How does an antibody grip a surface crowded with carboxylates, which give up water only at a cost? That is the problem posed by this largely helical site on a DUF2695 domain-containing protein from Bacteroidota.

The target: MPPKEEKQQRRQLHKERAQKDKMEFLRNLPLAQQTITDLFDNLDSELEFNGCEHDYTLTDRFLALQEIKLTDQMIEWFQDNGGYCDCEILWNIEEKFE

The starting Fv: VH: QVQLVQSGAEVKKPGSSVKVSCKASGGTFSSNPVSWVRQAPGQGLEWMGWIRARTGRTNYAQKFQGRVIITADESSNTAYMELNSLKSEDTAVYYCAKDPGTSGTKPGGDLSQVLVIWGQGTMVTVSS VL: DIVLTQTPLSLPVSLGDQASISCRSSQSIVHSGGNIYFHWYLQKPGQSPKLLIYKVSNRLSGVPDRFSGSGSGTDFTLKISRVEAEDLGVYFCSQLHGRYRWTFGAGTKLELK

Predicted structure:
């Protein structure tokens, strides 16, 4: 196989893998996707004024206003995706939805 | 992959304003912020603020609060930094910088919230 | 804001020397999951800063293994085991914590004796 065609084949395989990974990620959300994206917008605003306590205080507050309890399953999902506190949820997880 | 290309050097008089542009090429701005950092000749690095291009939300260093305005045009992948009421001590190279996002890191690493991608810098000279 | 105090400000060396640069933060910058967003940059004359070490101890791809970073919540160190000519320049530490505000150390100029 010529080197140029081999590179094109590798690019196509990476693209297909990335699409599959994103579909699986979105299928396994612990909350409705809109609730999660609303959380990002809320954190963006609240962190400017309140800062981060390096815990889930702002996330818990937001979810409580939606009548949703912050569960251990949700916390595990945040941590699996790099979110160990309010600021990290925004910093490390929001980009996965793009 | 993403490259940041800045506008050209400028010479300004005290009391005026400058607006520096920073265009992303080879990709788009992500949800993560674009930062502006300046460096006076022979001096250290000084973070000025950032913007999230998607939302337009900004965060400014206290030193620049009230003098700096950072904006973005998501459709053109361009961020802007405007510094008002210029003084001679504002003579500096102004950089834009951002992280590559989690998907842009090497295997086993996480470069989220690390200023890895830097523009070439824009020299702004403020002289009477 | 968090202040990073970098020492020394100037570090004269001979090629082949071991070099050590310290950076101390005014408060702990450790996040609840153990992440520390503390980084080292090298800037050569006329160039943009270039990342060397991210999150305390991780070398960016392509950075020689003679560079190593270490540290705890307030005290951080960059070491160069054998200084080469290409290592000369100004080293900056940086951090991101709290209200999403970057700060930098004042810089350490690594230069020939």
């Amino acid at each position: 196989m010529p080197p140029k065609e081999e590179k094109q084949q590798r690019r196509q395989l990476h693209k297909e893998r990335a699409q599959k990974d994103k579909m699986e990620f979105l299928r396994n959300l612990p909350l409705a996707q809109q609730t999660i994206t609303d959380l990002f917008d809320n954190l963006d605003s609240e962190l400017e004024f309140n800062g981060c306590e390096h815990d889930y205080t702002l996330t818990d507050r937001f979810l409580a206003l939606q009548e949703i309890k912050l569960t251990d399953q949700m916390i595990e999902w945040f941590q699996d995706n790099g979110g160990y506190c309010d600021c990290e949820i925004l910093w490390n997880i929001e980009e996965k939805f793009e | 992959q993403v490259q940041l290309v800045q506008s050209g050097a400028e010479v300004k008089k005290p009391g005026s304003s400058v607006k520096v542009s920073c265009k992303a090429s080879g990709g788009t701005f992500s949800s993560n912020p674009v930062s502006w950092v300046r460096q006076a000749p022979g001096q250290g690095l000084e973070w000025m603020g950032w913007i999230r291009a998607r939302t337009g939300r900004t965060n400014y260093a206290q030193k620049f609060q009230g003098r700096v305005i950072i904006t973005a045009d998501e459709s053109s992948n361009t961020a802007y930094m405007e510094l008002n009421s210029l003084k001679s001590e504002d003579t500096a190279v102004y950089y834009c910088a951002k992280d590559p996002g989690t998907s842009g890191t090497k295997p086993g690493g996480d470069l989220s919230q690390v200023l890895v991608i830097w523009g070439q810098g824009t020299m702004v000279t403020v002289s009477s | 804001d968090i202040v990073l105090t970098q020492t020394p400000l100037s570090l004269p060396v001979s090629l082949g020397d071991q070099a050590s640069i310290s950076c101390r933060s005014s408060q702990s910058i450790v996040h609840s999951g153990g992440n520390i967003y503390f980084h080292w940059y090298l800037q050569k004359p006329g160039q943009s800063p270039k990342l060397l070490i991210y999150k305390v101890s991780n070398r960016l791809s392509g950075v020689p293994d003679r560079f190593s970073g270490s540290g705890s919540g307030t005290d951080f160190t960059l070491k160069i085991s054998r200084v080469e000519a290409e290592d000369l320049g100004v080293y900056f530490c940086s951090q991101l914590h709290g209200r999403y505000r970057w700060t930098f150390g004042a810089g350490t100029k690594l230069e020939l004796k």

All structures and outcomes here are computed, with no experiment behind them. H: and L: mark the binder's heavy and light chains, target residues have no prefix, and numbering is sequential along each chain. The parent is the best design so far, replaced only after a predicted gain.

## Design 1

H:T55 hydrogen-bonds to D44, L:S32 to the H54 and Y84 backbones, and L:L96 rests against W91. What does H:T55→R + L:S32→I + L:L96→W do?

It brings a large predicted loss, with no reliable placement on the target. Every substitution adds bulk, so crowding is plausible, but none is isolated.

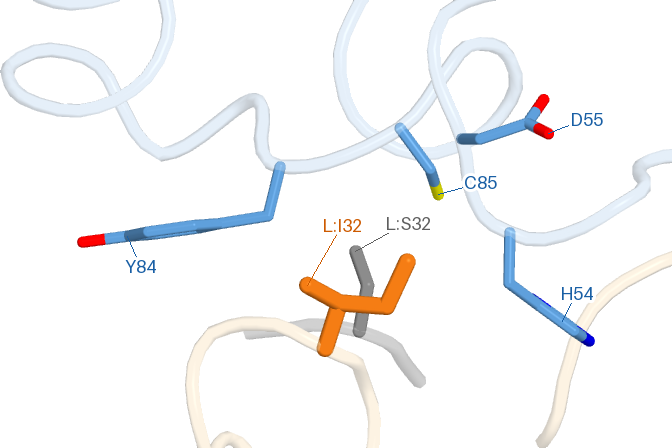
L:S32→I near H54, Y84 and C85, with the old side chain gray, the new orange and target residues blue. Here and below, any dashes link polar atoms that lie close in one sampled model; the discussion ignores those that don't recur across predictions.

## Design 2

H:R52 forms salt bridges with D44 and E94, H:S112 hydrogen-bonds to W91 and N92, and L:G33 grazes Y84. How does H:R52→N + H:S112→N + L:G33→S fare?

A loss is predicted. H:N112 bonds to E95 and L:S33 to E88, but H:N52 scarcely reaches its acids. Neutral hydrogen bonds may not repay the lost charge pairing.

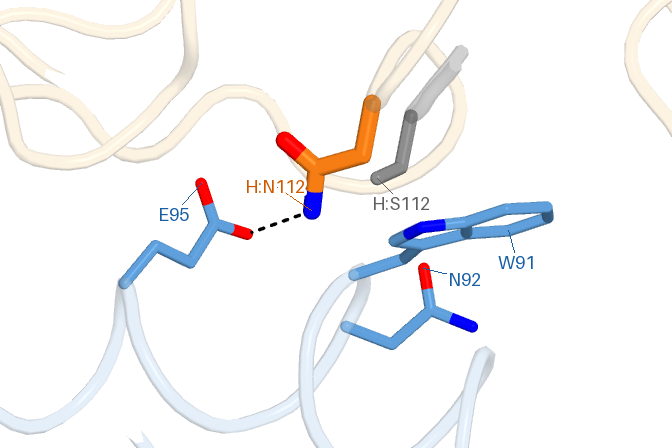
H:S112→N beside W91, N92 and E95.

## Design 3

What about L:S32→I alone, replacing the CDR-L1 serine that bonds to H54 and Y84?

The predicted loss is large, and no dependable complex emerges. A branched hydrocarbon probably cannot fit so close to the target's backbone.

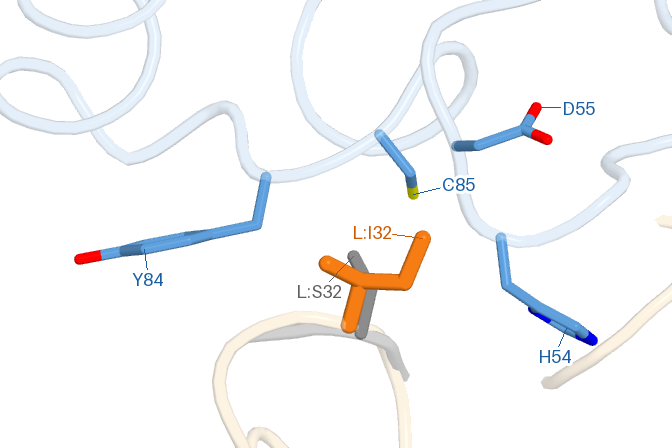
L:S32→I near H54, Y84 and C85.

## Design 4

In CDR-H2, H:T58 only brushes E48. Does H:T58→M matter?

The prediction is essentially unchanged. Neighboring arginines rearrange their salt bridges, but methionine finds no lasting partner, suggesting a peripheral position.

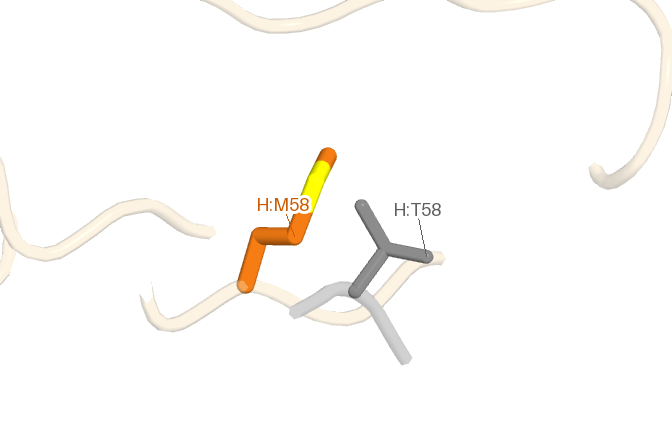
H:T58→M, with no target residue close enough to draw.

## Design 5

L:S32 holds the target's backbone, and L:Y100 in CDR-L3 leans on W91. What follows from L:S32→G + L:Y100→P?

A predicted gain makes this the parent. The binder shifts, proline keeps the W91 contact, and H:R57 pairs with D41 and E94 while H:R52 releases D44. Smaller residues may allow better seating, though neither earns the credit alone.

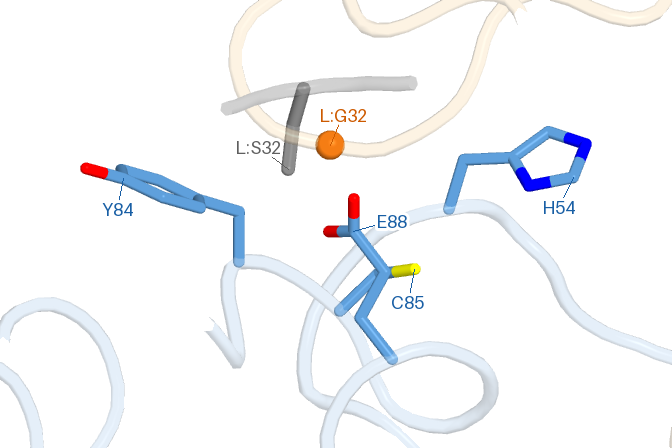
L:S32→G near H54, Y84, C85 and E88.

## Design 6

L:R99 now lies along L47 and pairs with D44 and E48. What happens with L:R99→M?

The result is a predicted loss. Methionine touches only E48; it offers length without charge, which these acids appear to need.

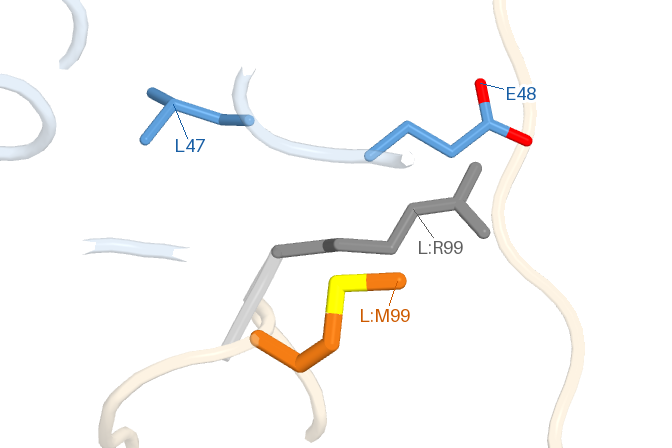
L:R99→M beside L47 and E48, with the parent laid onto the new pose.

## Design 7

H:S30 skims E98, L:G32 sits by H54 and Y84, and L:N35 hydrogen-bonds to E88. Where does H:S30→K + L:G32→Y + L:N35→K lead?

It leads to a large predicted loss and no trustworthy arrangement. Tyrosine may crowd L:32 as isoleucine seemed to, although the lysines could contribute.

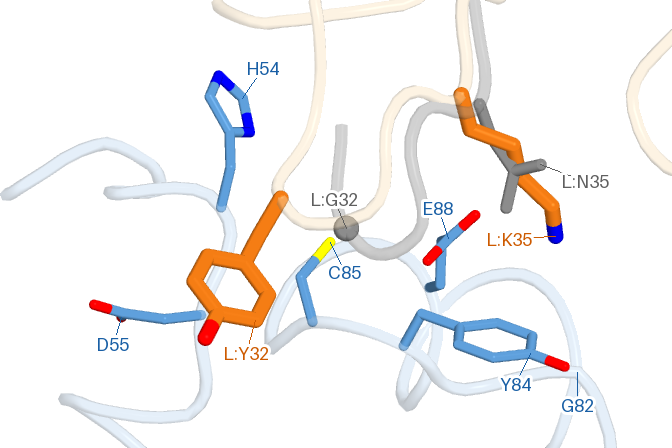
L:G32→Y + L:N35→K near H54, Y84 and E88, laid onto the parent's pose.

## Design 8

H:R54 contacts E98, while L:Y37 bonds to E88 and lies against W91. What would you expect of H:R54→A + L:Y37→L?

The prediction is a loss, with the binder displaced. Alanine still meets E98, but leucine hardly reaches E88 and leaves W91. Tyrosine's hydroxyl and ring may be missed, as may arginine's charge.

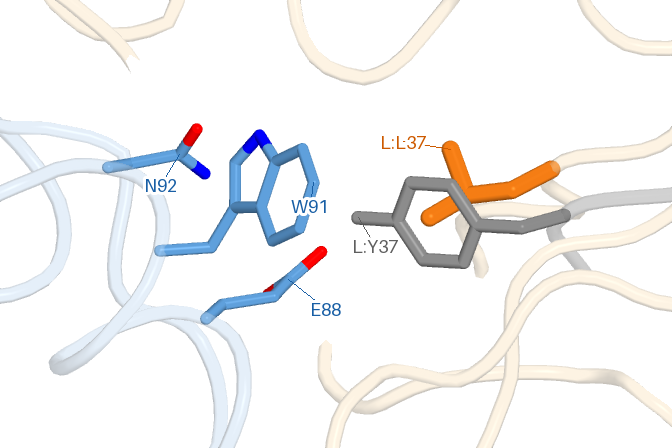
L:Y37→L beside E88, W91 and N92.

## Design 9

L:G33 is just within reach of Y84. How does L:G33→S behave alone?

It gives a predicted loss. Serine contacts Y84 and bonds to E88, but L:N35 loses its own bond to that acid. The new interaction seems to displace a useful one.

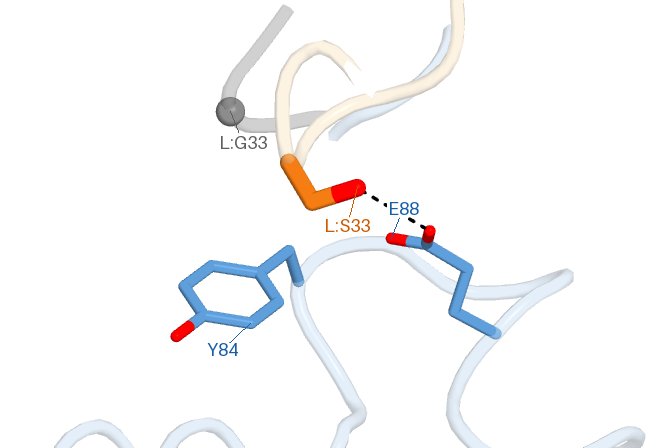
L:G33→S beside Y84 and E88.

## Design 10

H:S112 hydrogen-bonds to N92; L:H31 bonds to H54 and touches W91. What comes of H:S112→F + L:H31→I?

A large loss is predicted. Both replacements still touch the target, but their hydrogen bonds vanish and L:R99 releases D44. Nonpolar contact apparently cannot replace polar pairing at one or both positions.

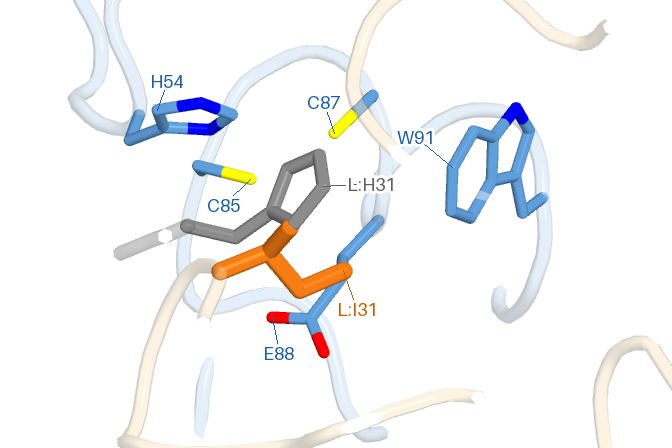
L:H31→I among H54, E88 and W91.

## Design 11

L:L96 in CDR-L3 contacts W91. What is the effect of L:L96→G?

Here the predicted loss is large. Glycine makes no stable contact, L:H31 comes off W91, and L:G98 loses its backbone bond there. Leucine probably helps organize the surroundings of the tryptophan.

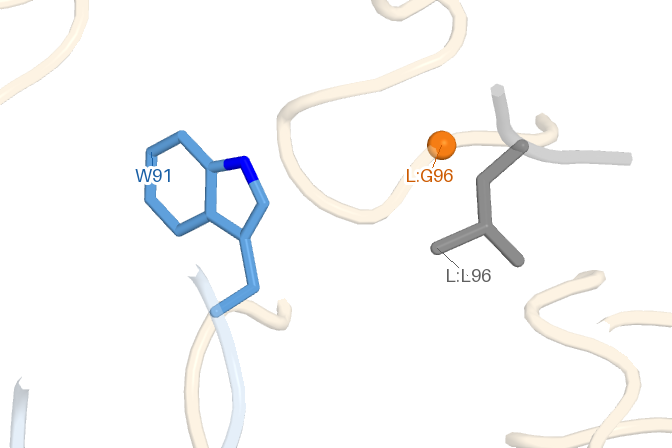
L:L96→G beside W91.

## Design 12

L:G32 lightly meets H54 and Y84, and L:R99 bridges D44 and E48. How does L:G32→S + L:R99→K compare?

It comes out as a predicted loss. Serine regains its backbone bonds, but lysine forms no salt bridge. Arginine's broad guanidinium may matter beyond its charge, though serine could share the blame.

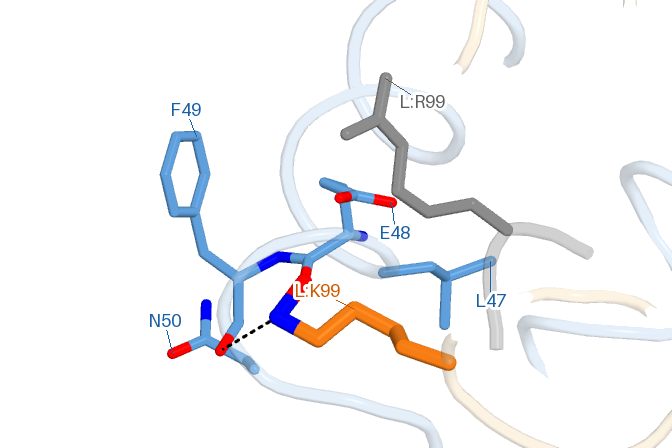
L:R99→K near L47, E48 and F49, with the parent laid onto the new pose.

## Design 13

In CDR-H1, H:N32 now only grazes E95 and E98. What does H:N32→G change?

It yields a predicted gain and becomes the parent. Glycine grazes the same residues, so the contacts do not explain why.

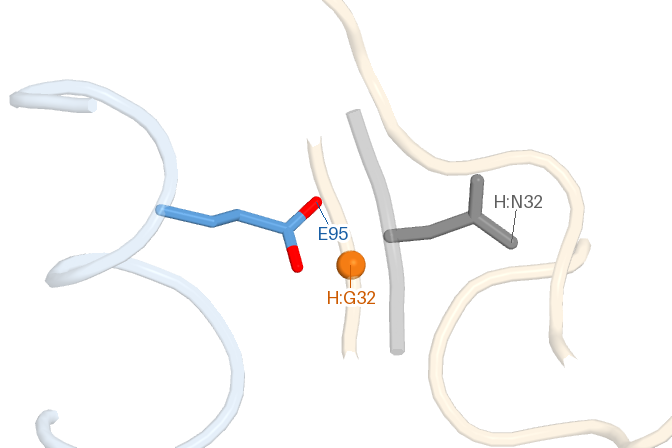
H:N32→G beside E95.

## Design 14

H:T102 in CDR-H3 rests on E95. What if H:T102→S removes its methyl group?

The prediction holds about level, and the parent stays. Serine keeps the contact and adds a backbone hydrogen bond to E95, so the methyl seems dispensable.

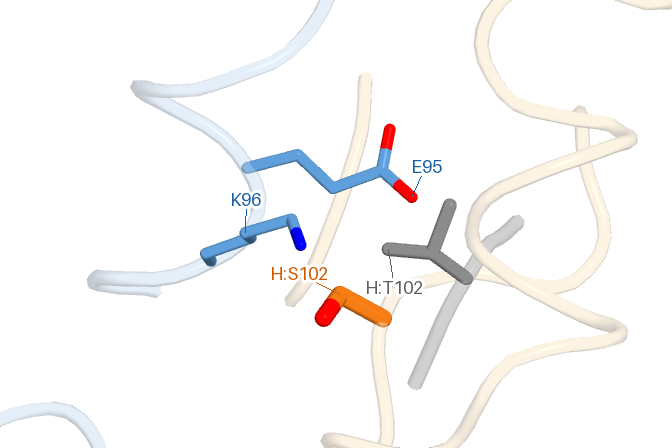
H:T102→S beside E95 and K96.

## Design 15

H:G32 and H:G101 both sit at the fringe of E95. How does the site receive H:G32→R + H:G101→H?

With a predicted loss. Arginine pairs with E95 and histidine bonds to E98, but H:R52 gives up its E98 salt bridge. The newcomers may disturb an existing network.

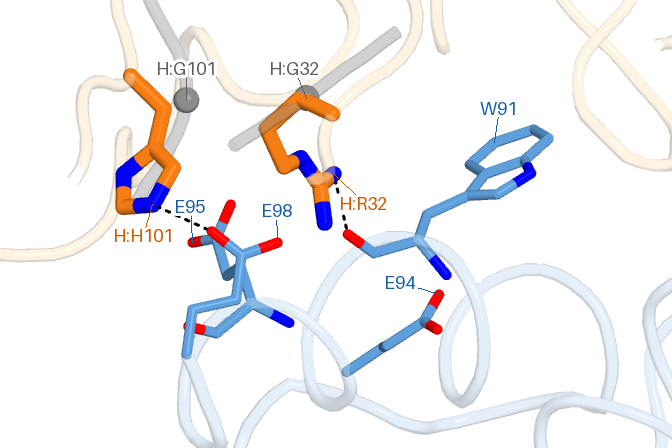
H:G32→R + H:G101→H near W91, E95 and E98, with the parent laid onto the new pose.

## Design 16

H:G32 skims E95 and E98, as L:G32 does H54 and Y84. What about H:G32→I + L:G32→P?

This pair produces a predicted loss. Isoleucine presses on E95, proline meets H54, Y84 and C85, and the binder moves. Filling these spaces may push it from a better seat.

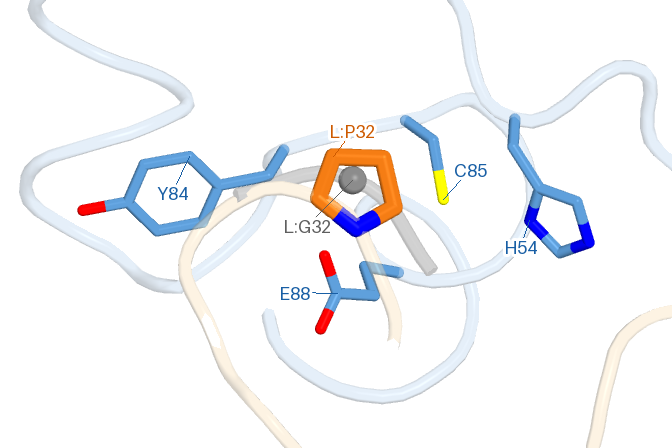
L:G32→P near H54, Y84, C85 and E88.

## Design 17

L:G32 and L:G33 both brush Y84. What results from L:G32→L + L:G33→I?

The predicted loss is large, leaving no credible docking. This turn probably needs glycine's small size or backbone freedom.

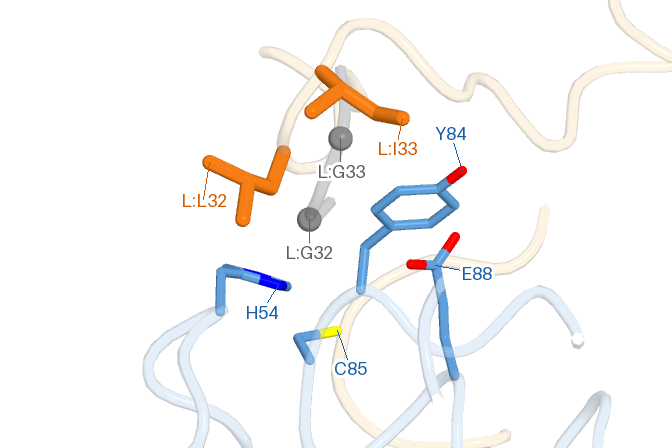
L:G32→L + L:G33→I near H54, Y84 and E88.

## Design 18

H:T102 contacts E95, H:G104 just reaches D21, and L:F38 has no steady target partner. What does H:T102→S + H:G104→F + L:F38→L bring?

A predicted gain, and all are kept. Phenylalanine settles against D21, K22, F25 and K96, serine bonds to the E95 and K96 backbones, and leucine stays off the target. A ring suits F25 and the lysines' hydrocarbon stems, a plausible explanation since serine alone changed little, but its effect is not isolated.

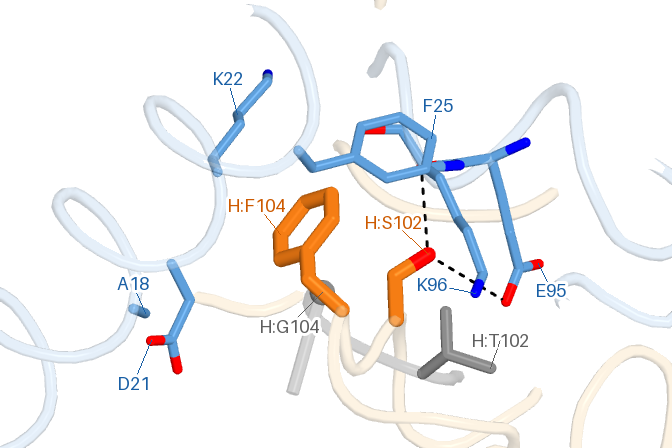
H:T102→S + H:G104→F among D21, K22, F25, E95 and K96.

## What the target wants

Design 18 is the best overall, a large predicted gain over the start, carrying H:N32→G + H:T102→S + H:G104→F + L:S32→G + L:F38→L + L:Y100→P.

Its sequence: VH: QVQLVQSGAEVKKPGSSVKVSCKASGGTFSSGPVSWVRQAPGQGLEWMGWIRARTGRTNYAQKFQGRVIITADESSNTAYMELNSLKSEDTAVYYCAKDPGSSFTKPGGDLSQVLVIWGQGTMVTVSS VL: DIVLTQTPLSLPVSLGDQASISCRSSQSIVHGGGNIYLHWYLQKPGQSPKLLIYKVSNRLSGVPDRFSGSGSGTDFTLKISRVEAEDLGVYFCSQLHGRPRWTFGAGTKLELK

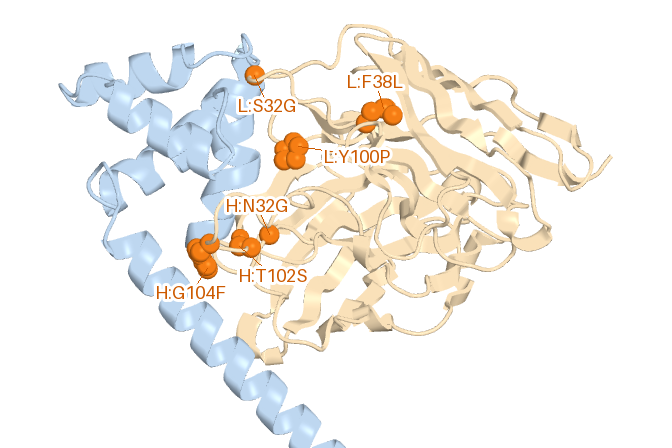
The final complex, target pale blue and binder pale orange, with changed side chains as orange spheres.

The predictions favor enclosing W91 with the nonpolar L:L96 and L:P100, alongside L:H31, L:Y37 and H:Q113, which combine packing with hydrogen bonds. They favor arginines placed against the acids: L:R99 at D44 and E48, H:R52 at E94 and E98, and H:R57 at D41, D44 and E94. Compact polar residues serve at L:35, H:102 and H:112, and an aromatic ring at H:104 appears to extend the interface toward F25.

They also favor glycine at L:32, L:33 and H:32. Avoid bulk there, especially at L:32, and avoid stripping L:L96 or neutralizing L:R99. Even on this acidic surface, added positive charge does not guarantee a predicted gain.